Editing an antibody Fv against a phage tail fiber protein

The target is a phage tail fiber protein from Elioraea sp.

Target sequence: MASNLTTAGATFAMAALAGTYWLGLGTGQNPAGLVGEASTSGTGYARVPVIVTPSGPVGTNDSAATFTGFTVTQGAFTHGGLFTAQTGGECRWVGSLNAAVNIQAGVPITIQPGDLDVEVEVTA

Starting Fv, with heavy and light chains each numbered sequentially: VH: QVQLQQSGPELVKPGASVKISCKASGYPFTNYPMNWVKQRPGQGLEWIGRINPGSGNTNYSEKFKGKATLTADKSSSTAYMHLSSLTSVDSAVYFCARISGFSFLPGSLAYWGQGTSVTVSS VL: DILLTQSPAILSVSPGERVSLSCRASQSINVKLHWYQQRTNGSPRPLIKYASILLSGIPSRFSGSGSGTDFTLNINSVESEDIADYFCQQSYSTPLTFGAGTKLELK

All structures and binding outcomes described here are computed predictions, not laboratory measurements.

Trial 1. The edits are heavy Pro28→Asn, Asn31→Tyr and Ile99→Glu. The proline has no stable contact, the asparagine meets target Val101 and hydrogen-bonds to Asn102, and the isoleucine rests on target Asn98. The variant comes out ahead in the prediction and becomes the current lead. Heavy Tyr31 spans target Val101 and Ile109 and still bonds to the Asn102 backbone, while heavy Asn28 and Glu99 only graze the surface. Heavy Tyr32 also gains a bond to target Asp115. Broader hydrophobic coverage may help, though no edit is tested alone.

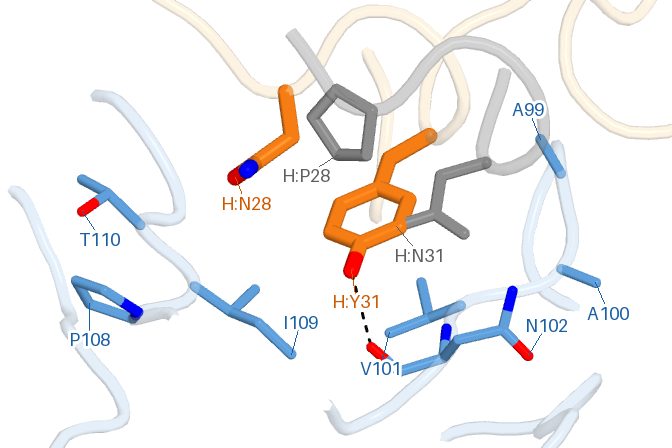
Heavy Asn31→Tyr and Pro28→Asn near target Val101, Asn102 and Ile109, with old side chains gray, new ones orange and target residues blue. Here and below, any dashes link polar atoms that lie close in one sampled model; the text goes by what most predictions agree on, which may be fewer bonds.

Trial 2. Heavy Leu105→Arg replaces a side chain lying against target Val58, Asp117 and Glu119. The result is a predicted loss. Arginine forms salt bridges with target Glu119 and Glu121 but leaves Val58 and Asp117. Charged groups are costly to strip of water, so these bridges may not repay the lost packing.

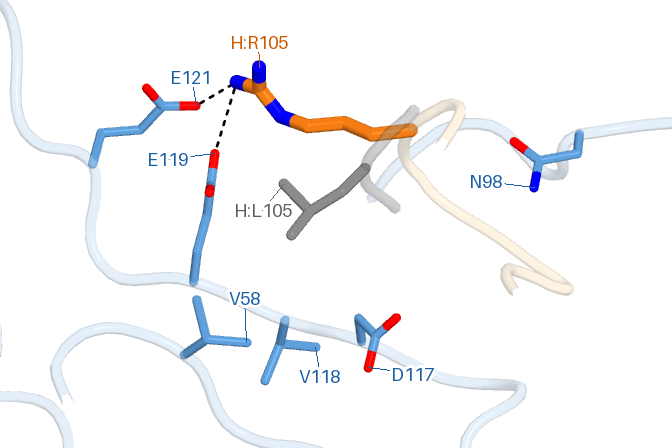
Heavy Leu105→Arg with target Val58, Asp117, Glu119 and Glu121.

Trial 3. Heavy Leu105→His and Tyr111→His accompany light Lys32→Glu. The leucine contacts target Val58, Asp117 and Glu119, the tyrosine brushes target Gln112, and the lysine pairs with target Glu119. This combination underperforms badly in silico. Heavy His105 trades that packing for a backbone hydrogen bond to target Asn98, and heavy His111 holds no contact. Light Glu32 turns a salt bridge into a meeting of negative charges, a likely contributor.

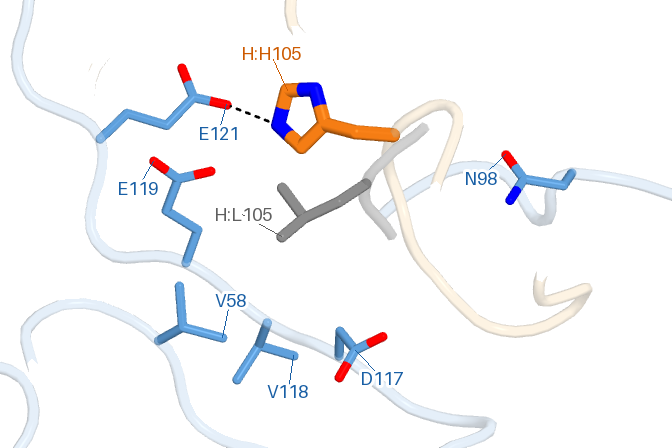
Heavy Leu105→His with target Val58, Asn98, Asp117 and Glu119.

Trial 4. The edits are heavy Asn28→Asp, Phe102→Leu and Phe104→Val. The asparagine is peripheral, but the first ring sits among target Leu97, Val101, Ile109 and Ile111, and the second against target Gly80, Trp93 to Gly95, Leu97 and Val118. A large predicted loss follows. The complex cannot be modelled reliably, so the new contacts are unknown. The smaller side chains plausibly leave both hydrophobic sites underfilled.

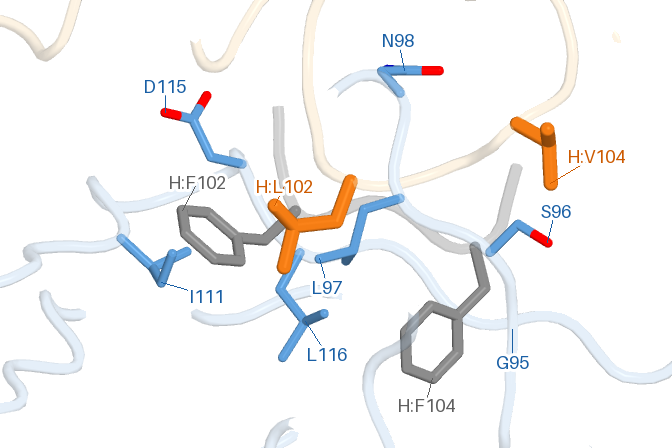
Heavy Phe102→Leu and Phe104→Val with target Gly95, Leu97, Ile111 and Leu116.

Trial 5. Heavy Asn28→Asp, Pro33→His and Leu105→Arg are combined. The asparagine skims target Pro108 to Thr110, the proline rests on target Asn98, and the leucine covers target Val58, Asp117 and Glu119. The design comes out far behind in the prediction. The first two positions keep their contacts, whereas heavy Arg105 offers only a salt bridge to target Glu119, and heavy Phe102 loses target Ile109. Reduced packing is again a possible cause.

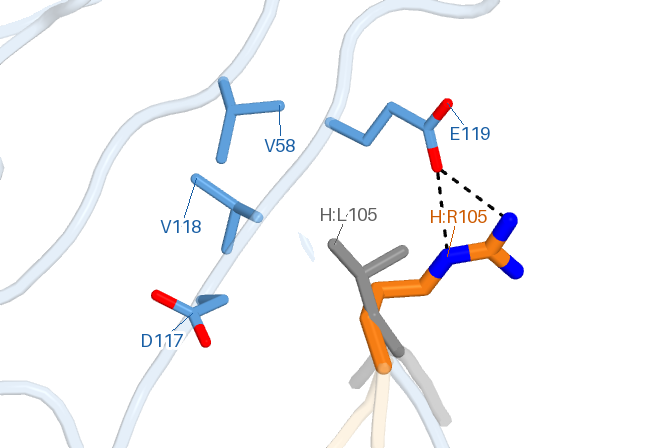
Heavy Leu105→Arg beside target Val58 and Asp117 to Glu119.

Trial 6. Heavy Ala110→Ser alters a CDR-H3 residue with no lasting target contact. It outperforms the current lead in silico and is carried forward. Serine just reaches target Asp115, heavy Ser103 regains a bond to the target Asp117 backbone, and heavy Phe102 exchanges target Ile109 for Leu116. A polar group may suit this acidic neighborhood, although so faint a contact explains little.

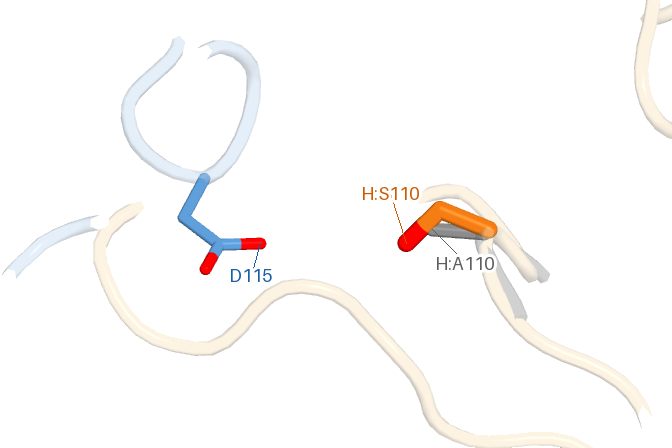
Heavy Ala110→Ser beside target Asp115.

Trial 7. The edits are heavy Asn52→Phe, Arg98→Lys and Ser100→Met. The asparagine touches target Ala99, while the arginine forms a salt bridge with target Asp115 and the serine nestles against it. The predicted loss is large. Heavy Phe52 adds contact with target Asn98 and heavy Lys98 keeps the bridge. Heavy Met100 retains a backbone bond to target Asn98 but loses Asp115. Extra bulk may disturb the loop, though the three effects cannot be separated.

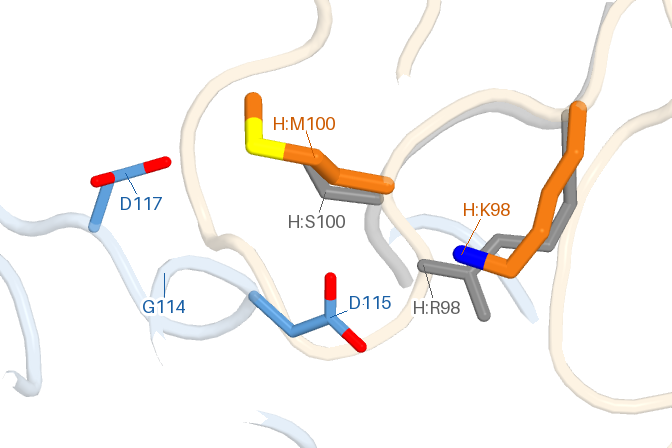
Heavy Ser100→Met and Arg98→Lys with target Gly114, Asp115 and Asp117.

Trial 8. Heavy Pro33→Asn replaces a ring resting on target Asn98 and Ala99. The variant underperforms in silico. The new side chain only grazes target Asn98, and heavy Ser103 loses its bond to the target Asp117 backbone. Proline's compact, rigid ring probably fits here better than a flexible amide.

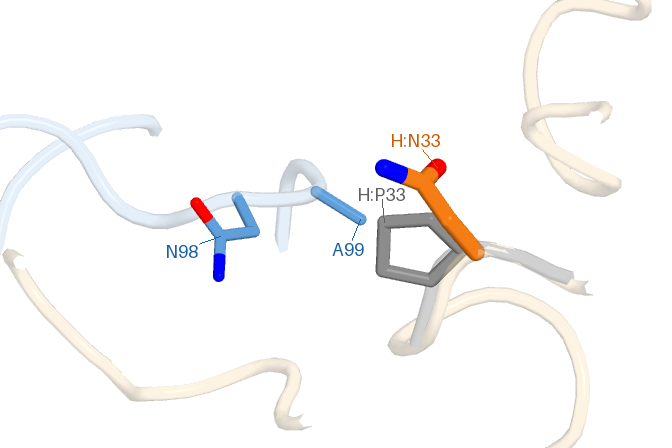
Heavy Pro33→Asn with target Asn98 and Ala99.

Trial 9. Heavy Ser100→Leu joins light Asn30→Met and Ile53→Tyr. The serine contacts target Asp115, the asparagine target Val122, and the isoleucine target Ser55, Val58 and Thr60. In the prediction, this design falls far behind. Heavy Leu100 loses target Asp115, light Met30 shifts to target Ala124, and light Tyr53 loses target Val58. Heavy Phe102 and Ser103 each drop a bond to the target backbone. As in trial 7, bulk at heavy position 100 is a suspect.

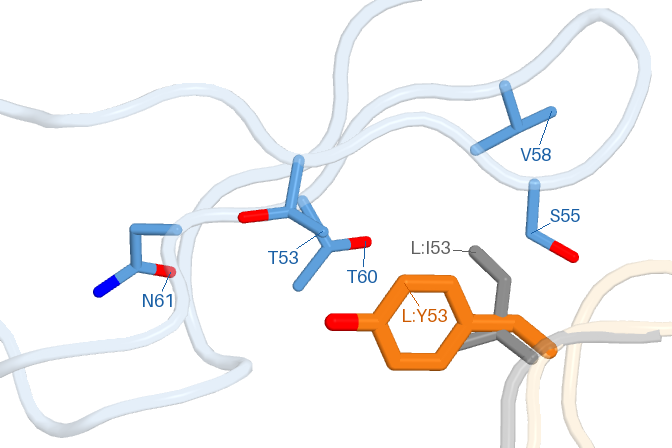
Light Ile53→Tyr with target Ser55, Val58 and Thr60.

Trial 10. Heavy Leu105→Ile and Ser110→Asn accompany light Ile53→Val. The leucine lies along target Asp117 to Glu119, the serine brushes target Asp115, and the isoleucine covers target Ser55, Val58 and Thr60. A predicted gain makes this the current lead. Heavy Asn110 hydrogen-bonds to target Asp115. Heavy Ile105 keeps target Asp117 and Glu119 while its backbone bonds to Asn98, and light Val53 preserves its predecessor's contacts. Adding hydrogen bonds with little disturbance to packing may explain the joint result.

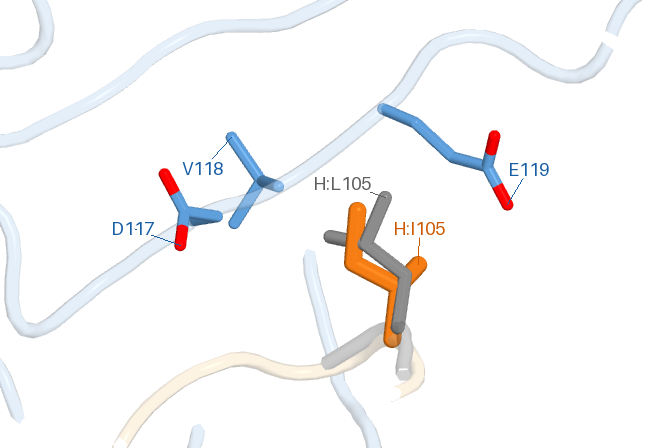
Heavy Leu105→Ile with target Asp117, Val118 and Glu119.

Trial 11. The edits are heavy Gly26→Ala, Tyr31→Lys and Ser103→His. The glycine skims target Gln112, the tyrosine engages target Val101, Asn102 and Ile109, and the serine hydrogen-bonds to target Asp115 and Asp117. The variant underperforms by a wide margin in silico. Heavy Ala26 loses contact, heavy Lys31 keeps only target Val101, and heavy His103 bonds to target Asn98 instead. Losing the serine's bonds and the tyrosine's coverage could both matter.

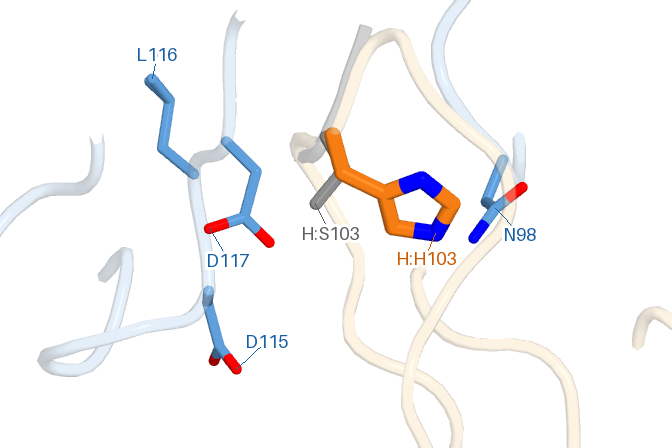
Heavy Ser103→His with target Asn98, Asp115 and Asp117.

Trial 12. Heavy Tyr32→Ser replaces a side chain that leans on target Asp115 and hydrogen-bonds to it. The prediction is essentially unchanged, and the current lead keeps its tyrosine. Serine scarcely reaches target Ala99 and Asp115, but heavy Val2 and Gly26 engage target Gln112, and heavy Asn28 bonds to the target Thr110 backbone. These contacts may compensate.

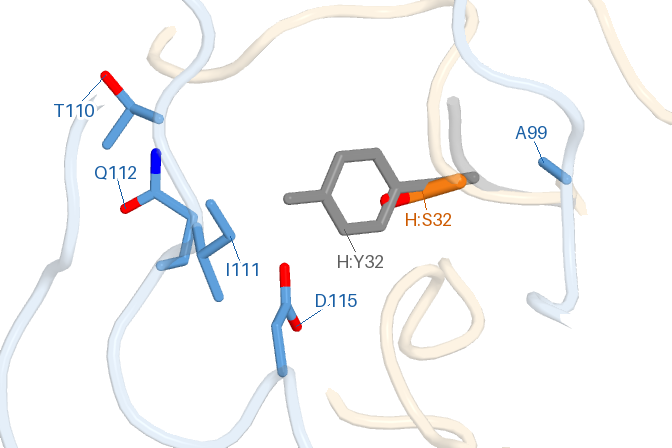
Heavy Tyr32→Ser with target Ala99, Thr110, Gln112 and Asp115.

Trial 13. Heavy Tyr31→Gly and Phe104→Arg join light Ser28→Leu. The tyrosine covers target Val101 and Ile109, the phenylalanine occupies the site around target Leu82, Trp93 and Val118, and the serine grazes target Ala124. The outcome is a large predicted loss. Light Leu28 settles against target Ala124, but heavy Gly31 and Arg104 make only glancing contacts, and heavy Ser103 loses its bonds to the target backbone. The hydrophobic site probably cannot accommodate a charge, and removing the tyrosine may add to the cost.

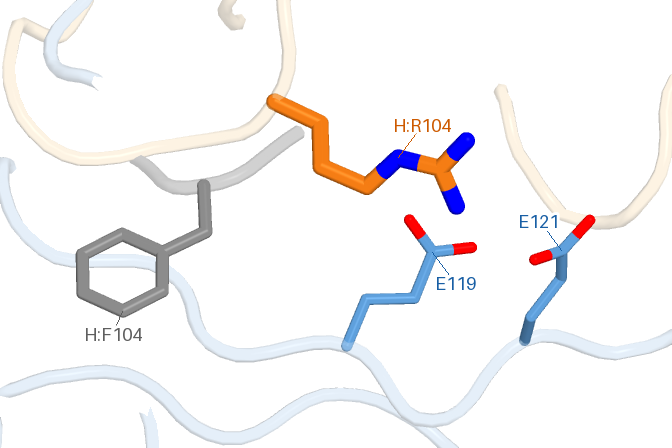
Heavy Phe104→Arg near target Glu119 and Glu121, with the old binder laid onto the new pose.

Trial 14. Heavy Asn28→Lys and Gly101→Tyr accompany light Ser28→Gly. The glycine shares a backbone hydrogen bond with target Asn98, while the asparagine skims target Pro108 to Thr110 and the serine target Ala124. This variant comes out far behind in the prediction. Both peripheral positions remain marginal. Heavy Tyr101 keeps the bond and adds packing against target Ala99 and Val101, but heavy Pro33, Ser100 and Ser103 each lose a contact. The ring may crowd its neighbors.

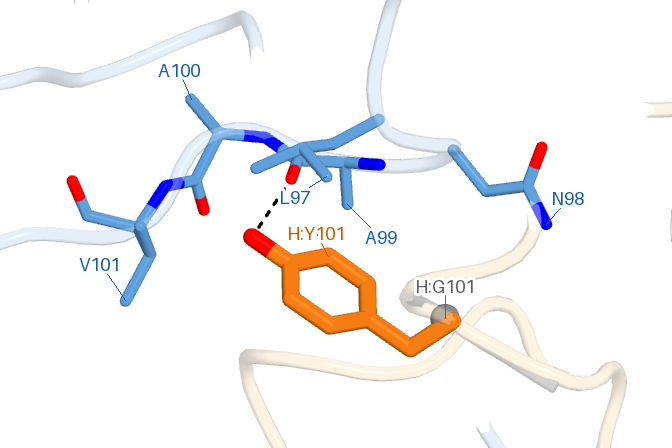
Heavy Gly101→Tyr with target Asn98, Ala99 and Val101.

The best design is that of trial 10, which comes out far ahead of the start in the prediction and has a confidently modelled interface. It carries heavy Pro28→Asn, Asn31→Tyr, Ile99→Glu, Leu105→Ile and Ala110→Asn, with light Ile53→Val.

Final sequence: VH: QVQLQQSGPELVKPGASVKISCKASGYNFTYYPMNWVKQRPGQGLEWIGRINPGSGNTNYSEKFKGKATLTADKSSSTAYMHLSSLTSVDSAVYFCARESGFSFIPGSLNYWGQGTSVTVSS VL: DILLTQSPAILSVSPGERVSLSCRASQSINVKLHWYQQRTNGSPRPLIKYASVLLSGIPSRFSGSGSGTDFTLNINSVESEDIADYFCQQSYSTPLTFGAGTKLELK

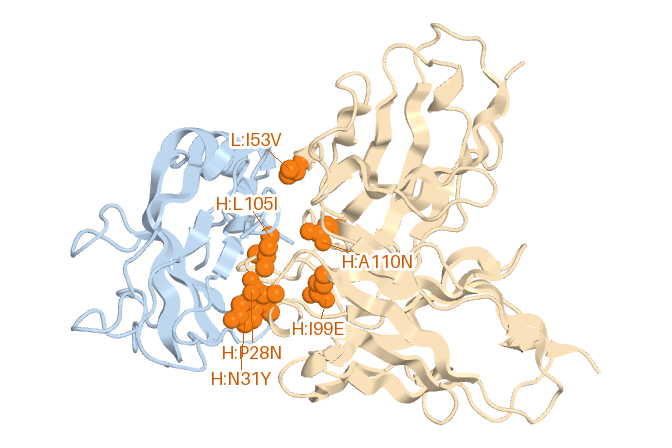
The final complex, with the target pale blue, the binder pale orange and side chains that differ from the start as orange spheres.

Against this target, the predictions favor an interface carried by CDR-H3. Aromatic rings at heavy 102 and 104 fill hydrophobic sites, while small residues at heavy 100, 101 and 103 hydrogen-bond to target Asn98, Asp115 and Asp117. Support comes from tyrosine at heavy 31, a branched aliphatic residue at light 53, and positive charges at heavy 98, light 49 and light 32, facing target Asp115, Asp117 and Glu119 respectively. These preferences rest on modelled contacts and combined edits.

Single edits give more direct evidence, favoring proline over asparagine at heavy 33, an aliphatic residue over arginine at heavy 105, and a small polar side chain at heavy 110. The predictions discourage shrinking or charging the two phenylalanines, enlarging their small neighbors, and placing an acid opposite target Glu119.